Interviewer: What is the target?

Designer: A bacterial protein with a thioredoxin-like fold, possibly one domain of a longer chain. The binder is a nanobody.

Interviewer: These are the starting sequences.

Target: MKIQIVSPEKDAVFQTVLRSVLLAIHELQIDATVDEITKLEEVTGFPVTTYPAVYIDSKLQCEGHSLTLTDAKHFIRKALQMKNGDQNE

Nanobody: EVQLVESGGGLVQAGESLRLSCAASGSVSKILLAGWYRQPPGKQREGVAAILADDEPAYAESVKGRFAISKANAKNTVYLQMNSLRPEDTAVYYCKVYTTDGVYWGQGTQVTVSS

Structure prediction before any mutation:
């Protein structure tokens, strides 16, 4: 699993999202890489215009707001289910 | 490849303390999150504690107030201080570290608490 957090600034909202994602992968025992996409030339390569944006395995999960630990766990579980759902009935 | 080495496990009596260490072999970047997990005999592995780059800790309810996680970034080392140990804390303890270079696991260290 690859998680990308996209923001042109490492502000307080970005740090809260990063923290929530990291604690969520710990609690769910997920082997995931977390990439901080904050260089402007890289940020503009993403189609979102509101930040921070969270991508899991190249799929946008949310954008434009902070994230709680509970919400981060929800998106990670949903992304795992969507991966398995593509192969499930 | 970077490998985490746990140490500090052993056999102790209930009420005693142990301090686990998890040191990276080789050069690693900044630690984003470090966590401790444990696998009790015959049970699934469970999260115990985590610490983030800003030193904010998180604990499982069963260890809250008894265990303390910390890190020394200059040494790429993570610690778990375990106080007031109980027989139910008996498990293999694993560390896991998320860094800017990758995700790493330790091989585990046995902690056995007898009454």
């Amino acid at each position: 699993m690859k998680i990308q957090i996209v923001s042109p600034e490492k502000d307080a909202v970005f740090q809260t999202v990063l923290r929530s994602v990291l604690l969520a992968i710990h609690e769910l025992q997920i082997d995931a890489t977390v990439d901080e996409i904050t260089k402007l030339e890289e940020v503009t390569g993403f189609p979102v215009t509101t930040y921070p944006a969270v991508y899991i395995d190249s799929k946008l999960q949310c954008e434009g707001h902070s994230l709680t630990l509970t919400d981060a766990k929800h998106f990670i579980r949903k992304a795992l289910q969507m991966k398995n759902g593509d192969q499930n009935e | 490849e970077v490998q985490l080495v746990e140490s500090g496990g052993g056999l102790v009596q209930a009420g005693e303390s142990l301090r686990l260490s998890c040191a990276a072999s080789g050069s690693v970047s900044k630690i984003l999150l470090a966590g401790w997990y444990r696998q009790p005999p015959g049970k699934q592995r469970e999260g115990v504690a985590a610490i983030l780059a800003d030193d904010e800790p998180a604990y499982a309810e069963s260890v809250k107030g008894r265990f303390a996680i910390s890190k020394a970034n200059a040494k790429n080392t993570v610690y778990l201080q375990m106080n007031s140990l109980r027989p139910e804390d008996t498990a293999v303890y694993y560390c896991k570290v998320y860094t800017t270079d990758g995700v790493y696991w330790g091989q585990g260290t046995q902690v056995t608490v007898s009454s």

Where is the site?

Designer: It covers a target helix bearing R19, L22, L23, I25 and H26, a loop with Q29 and D31, and the strand from A32 to E36. Numbering is sequential along each chain, with no antibody scheme. All structures and binding effects here are model predictions, not experimental findings.

Interviewer: Take binder replacements L32->K + E56->D + Y98->W. L32 rests on target L22, E56 pairs with R19, and Y98 lies against I25 and hydrogen-bonds to the I30 backbone.

Designer: Predicted binding is about unchanged, so the start remains the current lead. K32 and W98 bond to the target backbone at V34 and A32, and D56 keeps the salt bridge. Binder L33 loses L23 and H26, so gains and losses may cancel.

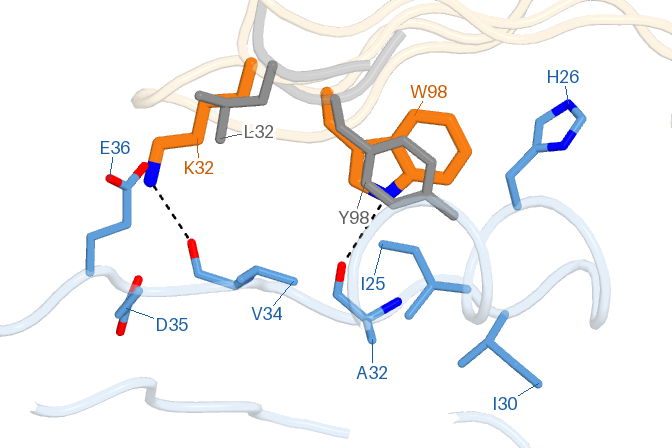
Y98->W and L32->K near target I25, A32 and V34, with old side chains gray, new ones orange and target residues blue. These views use one predicted model apiece and draw its polar contacts as dashes; the discussion ignores those that don't recur across predictions.

Interviewer: What about L33->V + D54->L + Y98->W? In CDR1, L33 covers target L22, L23 and H26; in CDR2, D54 pairs with R19.

Designer: The predicted effect is negative, and no reliable pose emerges. Shortening L33 or removing the salt bridge could contribute, but neither is isolated.

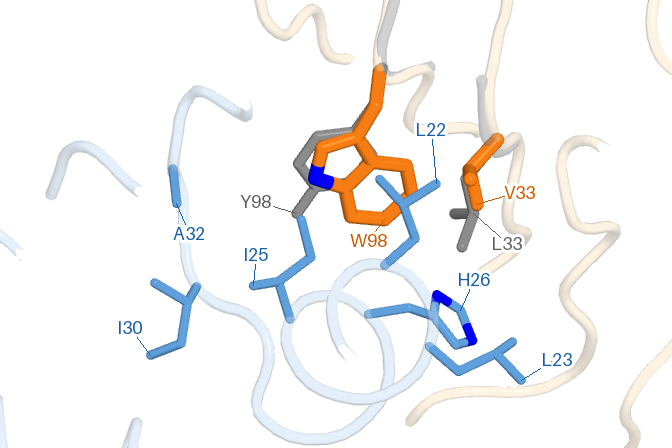
Y98->W and L33->V, overlaid on the lead's pose, near target L22, I25 and H26.

Interviewer: And L32->F + E56->L + Y98->E, at the positions touching target L22, R19 and I25?

Designer: The calculation disfavors it and cannot place the binder confidently. A carboxylate beside nonpolar I25 is one plausible cost, and the missing charge at 56 another.

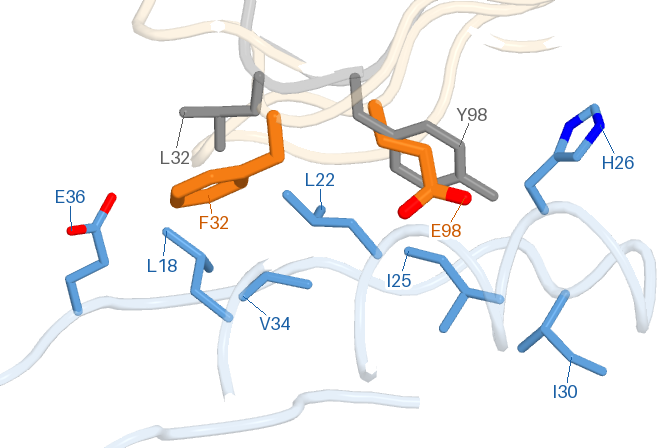
Y98->E and L32->F, overlaid on the lead's pose, near target L22 and I25.

Interviewer: Binder K96, in CDR3, forms a salt bridge with target D31 and a hydrogen bond to the I30 backbone. What does K96->L do?

Designer: Predicted binding is weaker, and the pose becomes uncertain. Leucine can make neither interaction, which suggests that this polar loop needs a polar partner.

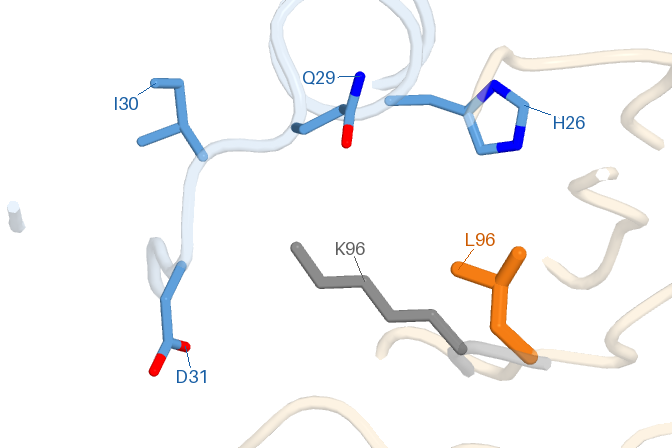
K96->L near target Q29, I30 and D31.

Interviewer: Does Y98->V matter, given the tyrosine's contacts with target I25 and I30?

Designer: It is about level by the score and is not kept. Valine only grazes A32, and binder K96 loses its salt bridge. The aromatic ring seems dispensable, though the contacts don't explain why these losses cost so little.

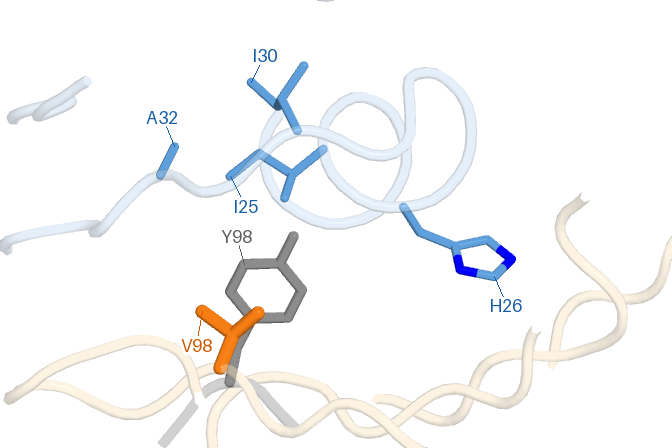
Y98->V near target I25, I30 and A32.

Interviewer: How about D54->W, replacing an aspartate paired with target R19?

Designer: Predicted binding is much stronger, and this becomes the current lead. Tryptophan spreads over Q15, L18 and R19. Burying that stretch of helix probably outweighs an exposed salt bridge, especially with binder E56 still available to R19.

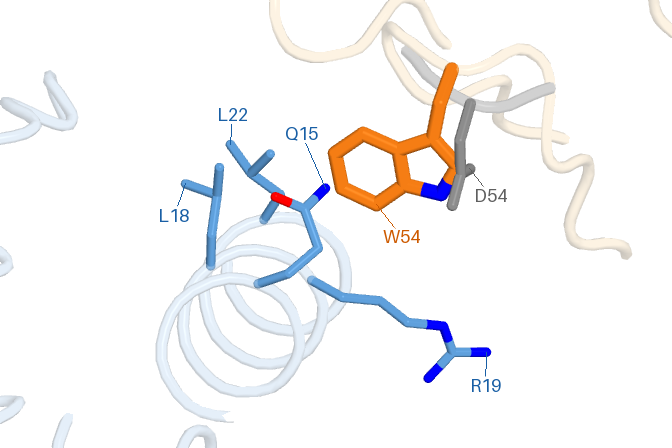
D54->W near target Q15, L18, R19 and L22.

Interviewer: Binder G102, in CDR3, just brushes target T33. What about G102->Q?

Designer: The predicted effect is neutral, so the lead stands. Glutamine also just brushes T33, apparently adding length without useful contact.

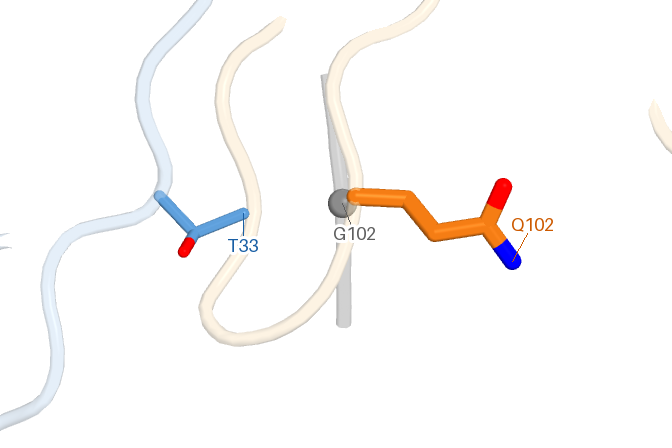
G102->Q near target T33.

Interviewer: Consider L52->Y + W54->Y. Binder L52 sits on target L22 and L23, and W54 on Q15, L18 and R19.

Designer: That is far inferior by the score, with no dependable pose. A hydroxyl may fit poorly against the leucines, or the smaller ring at 54 may cover too little.

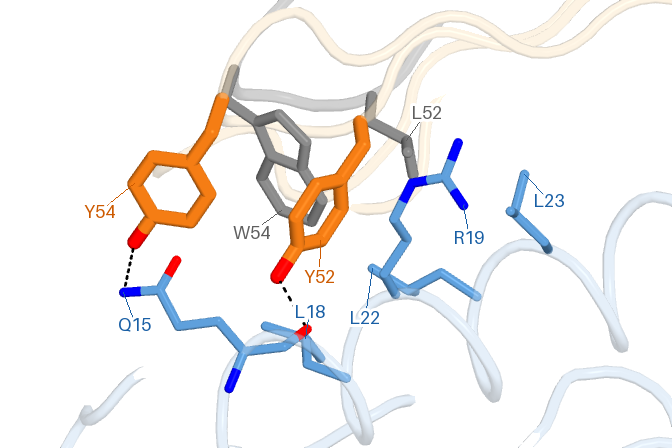
L52->Y and W54->Y near target Q15, L18, R19, L22 and L23.

Interviewer: What about K30->R + Y98->V + T99->S? Binder K30 is near the like-charged target K10, Y98 contacts I25 and I30, and T99 has no stable partner.

Designer: The calculation favors it, and all three replacements enter the current lead. R30 forms a salt bridge with E36, V98 lightly touches I25 and A32, and S99 remains unpartnered. Binder W54 also reaches L22. Since Y98->V was neutral earlier, the new bridge is a plausible cause, though it is not isolated.

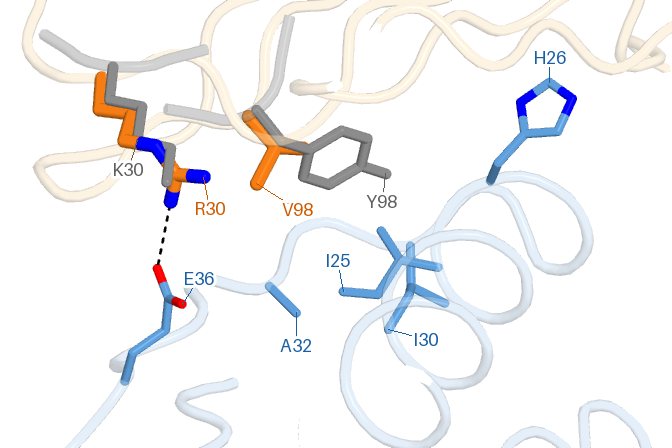
Y98->V and K30->R near target I25, A32 and E36.

Interviewer: Then A50->T + L52->I + V103->R? Binder A50 meets target H26, L52 meets L22 and L23, and V103 lies on D31 and A32.

Designer: The predicted effect is strongly negative, and the binder finds no settled position. Side chains branching near the backbone may crowd the helix, though the arginine could also be responsible.

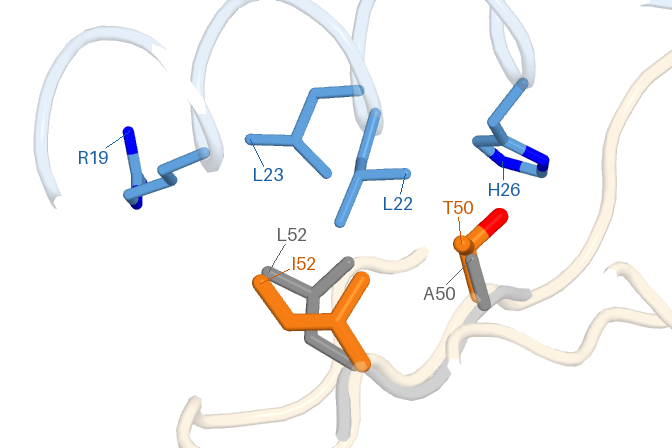
L52->I and A50->T, overlaid on the lead's pose, near target L22, L23 and H26.

Interviewer: And L33->I + W54->D + V98->W? Binder L33 touches target L22 and H26, W54 covers L18, R19 and L22, and V98 skims I25 and A32.

Designer: Predicted binding is much weaker. I33 and W98 both pack against the helix, but D54 holds nothing steadily, and binder V103 loses D31 and A32. Given the earlier gain from D54->W, removing that tryptophan is the likeliest cost.

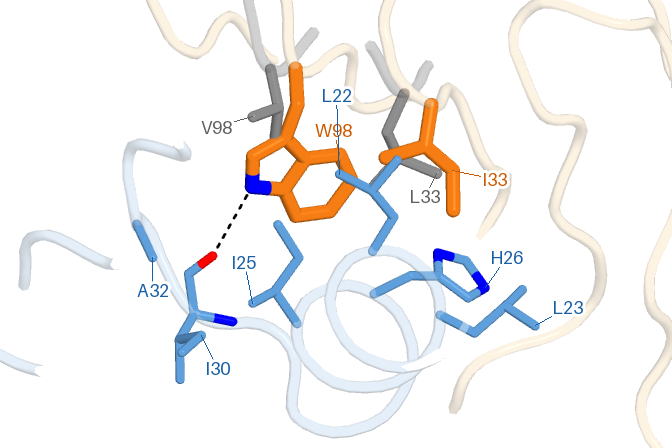
L33->I and V98->W near target L22, L23, I25 and H26.

Interviewer: Binder A58 and G102 make only glancing contact with target L23 and T33. What happens with A58->V + G102->P?

Designer: This variant is superior by the score and becomes the current lead. V58 packs against L23 and P102 against T33. Binder V98 settles onto L22, I25 and V34, while K96 loses its backbone bond and V103 its packing. Valine may fill a gap and proline may stiffen CDR3, but their shares are unknown.

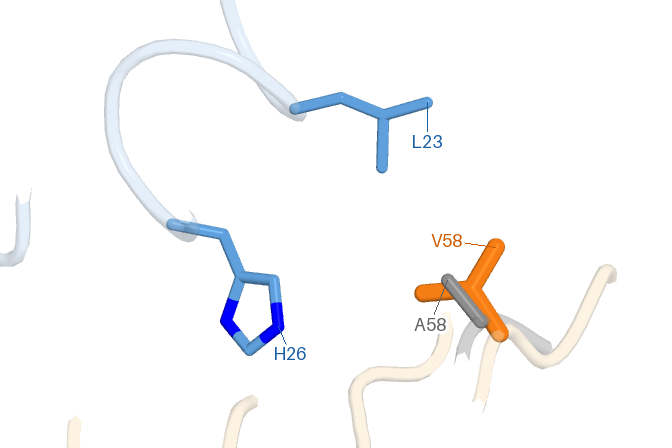
A58->V near target L23 and H26.

Interviewer: What of G35->P + S99->L? Binder G35 has no lasting contact, while S99 now bonds backbone to backbone with target V34.

Designer: The calculation strongly disfavors it. P35 touches H26, but L99 only grazes T33 and V34, and binder V98 loses its packing. The backbone bond disappears too, suggesting that CDR3 has shifted. Proline might also distort the nanobody's own strand.

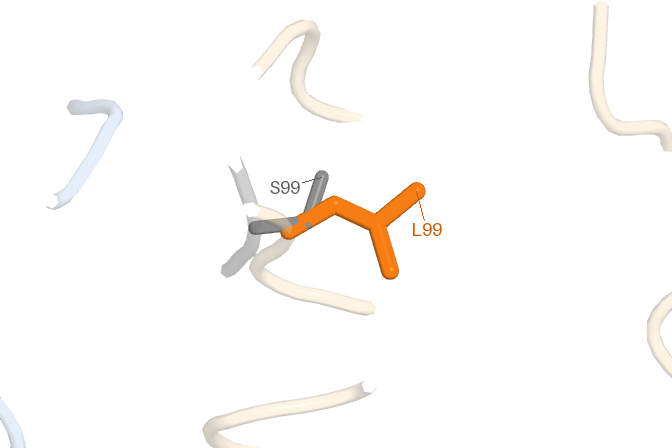
S99->L, with no target residue close enough to be drawn.

Interviewer: Take L33->F + L52->G, where both binder leucines touch target L22, with L33 also on H26 and L52 on L23.

Designer: It is far inferior by the score and lacks a trustworthy pose. Glycine probably leaves a hollow over the helix, and phenylalanine may crowd it nearby.

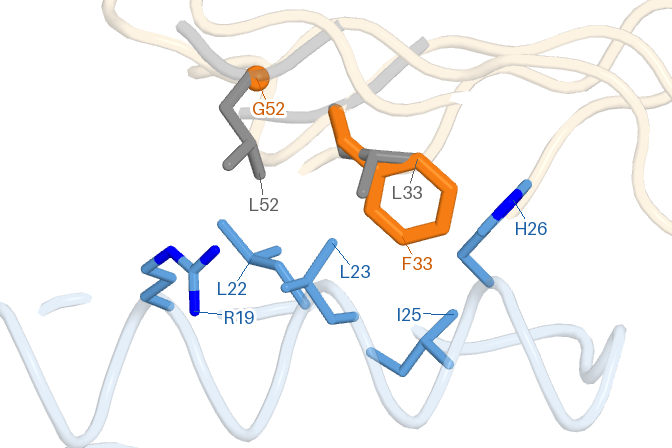
L33->F and L52->G, overlaid on the lead's pose, near target L22, L23 and H26.

Interviewer: And P57->A + T100->D? Binder P57 has no regular partner, and T100 leans on target D35.

Designer: Predicted binding hardly moves, and neither replacement is kept. A57 remains unpartnered, and D100 puts a negative charge near D35. Solvent exposure might soften the repulsion.

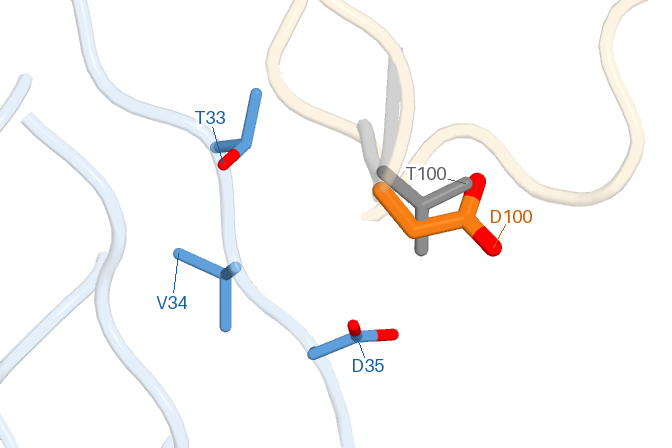
T100->D near target T33, V34 and D35.

Interviewer: What does L52->S do alone, at the contact with target L22 and L23?

Designer: Its predicted effect is large and negative, with no convincing pose. Small, polar serine presumably cannot cover those leucines. This also makes the glycine at 52 a likely contributor to the earlier loss.

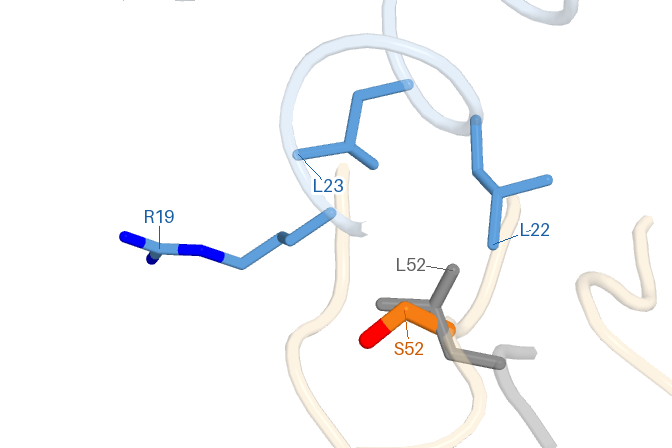
L52->S near target R19, L22 and L23.

Interviewer: How about L52->F + T100->D + D101->R? Binder L52 rests on those leucines, T100 on target D35, and D101 skims T33.

Designer: The calculation shows no real preference, so the lead stays. F52 covers L22 and L23 and reaches R19, while binder V58 loses L23. D100 again lies near D35, and R101 only skims T33. A larger nonpolar side chain seems acceptable at 52.

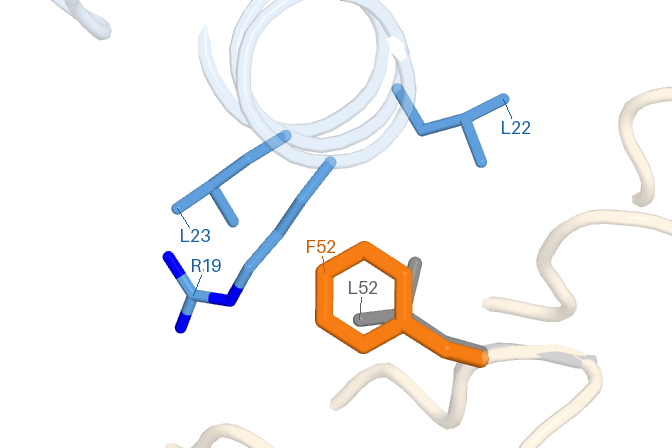
L52->F near target R19, L22 and L23.

Interviewer: And L33->H + L52->G + T100->I, changing the binder's contacts with target L22, L23, H26 and D35?

Designer: Predicted binding is far weaker, and the placement is unreliable. Stripping the side chain from 52 could be enough, so this says little about the other replacements.

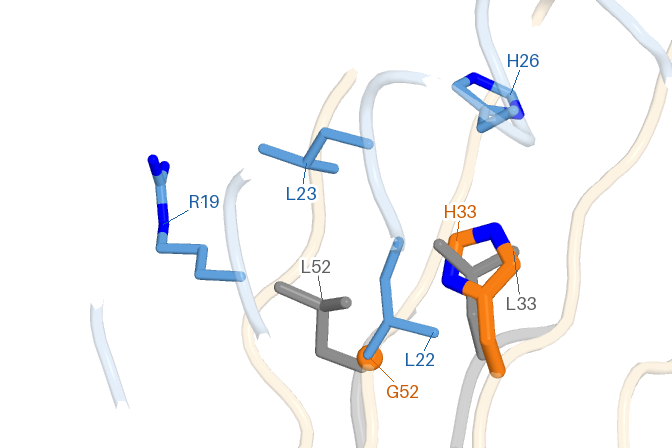
L33->H and L52->G, overlaid on the lead's pose, near target L22, L23 and H26.

Interviewer: What about D55->G + T100->D? Binder D55 has no consistent contact, and T100 touches target D35.

Designer: It is roughly equal by the score and is not adopted. G55 gains no partner, and D100 sits near D35's like charge. Both positions appear fairly tolerant.

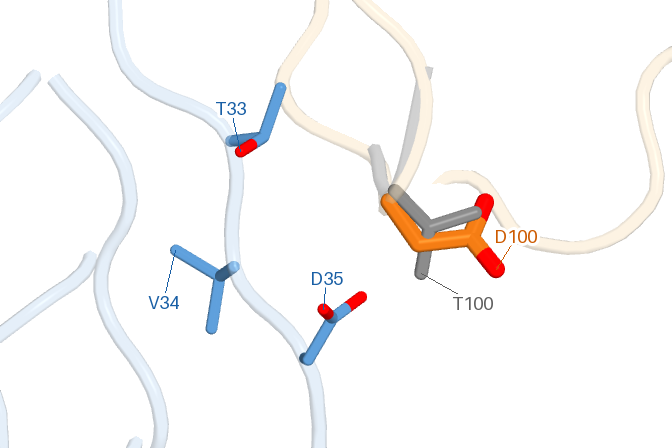
T100->D near target T33, V34 and D35.

Interviewer: Which design comes out best overall?

Designer: The one carrying K30->R + D54->W + A58->V + Y98->V + T99->S + G102->P. Its predicted binding is far stronger than the start's, and its interface is modelled with confidence.

Final sequence: EVQLVESGGGLVQAGESLRLSCAASGSVSRILLAGWYRQPPGKQREGVAAILAWDEPVYAESVKGRFAISKANAKNTVYLQMNSLRPEDTAVYYCKVVSTDPVYWGQGTQVTVSS

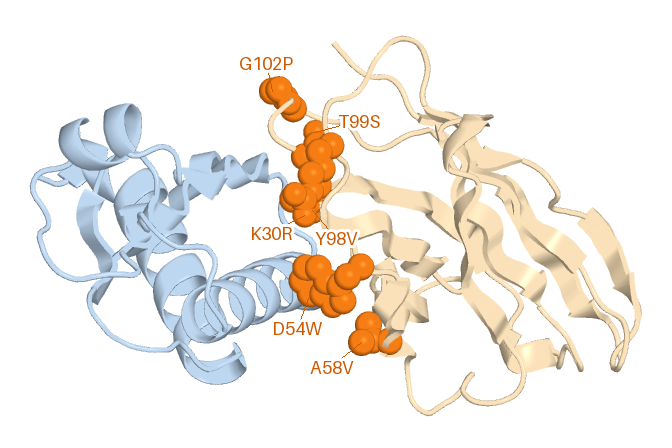
The whole final complex, with the target pale blue, the binder pale orange and side chains that differ from the start as orange spheres.

Interviewer: So what does this target want from a binder?

Designer: The predictions chiefly favor nonpolar cover for the helix. The clearest gain is tryptophan at binder 54, over target Q15, L18, R19 and L22. Position 52 needs a sizeable hydrophobic side chain, leucine or apparently phenylalanine, against L22 and L23. Binder L32, L33, A50, V58 and V98 complete the patch.

Around it, they favor matched polar partners, most clearly binder K96 for target D31. The final model also pairs binder E56 with R19 and R30 with E36, while framework Y37, R45 and W105 hydrogen-bond to H26, Q29 and D31. Along the target strand, binder S99 bonds to the V34 backbone and P102 rests on T33.

The predictions argue against serine or glycine at 52, aspartate at 54, leucine at 96, and proline at 35 combined with leucine at 99. The replacements tried at 55, 57 and 101, and aspartate at 100, bring no predicted gain.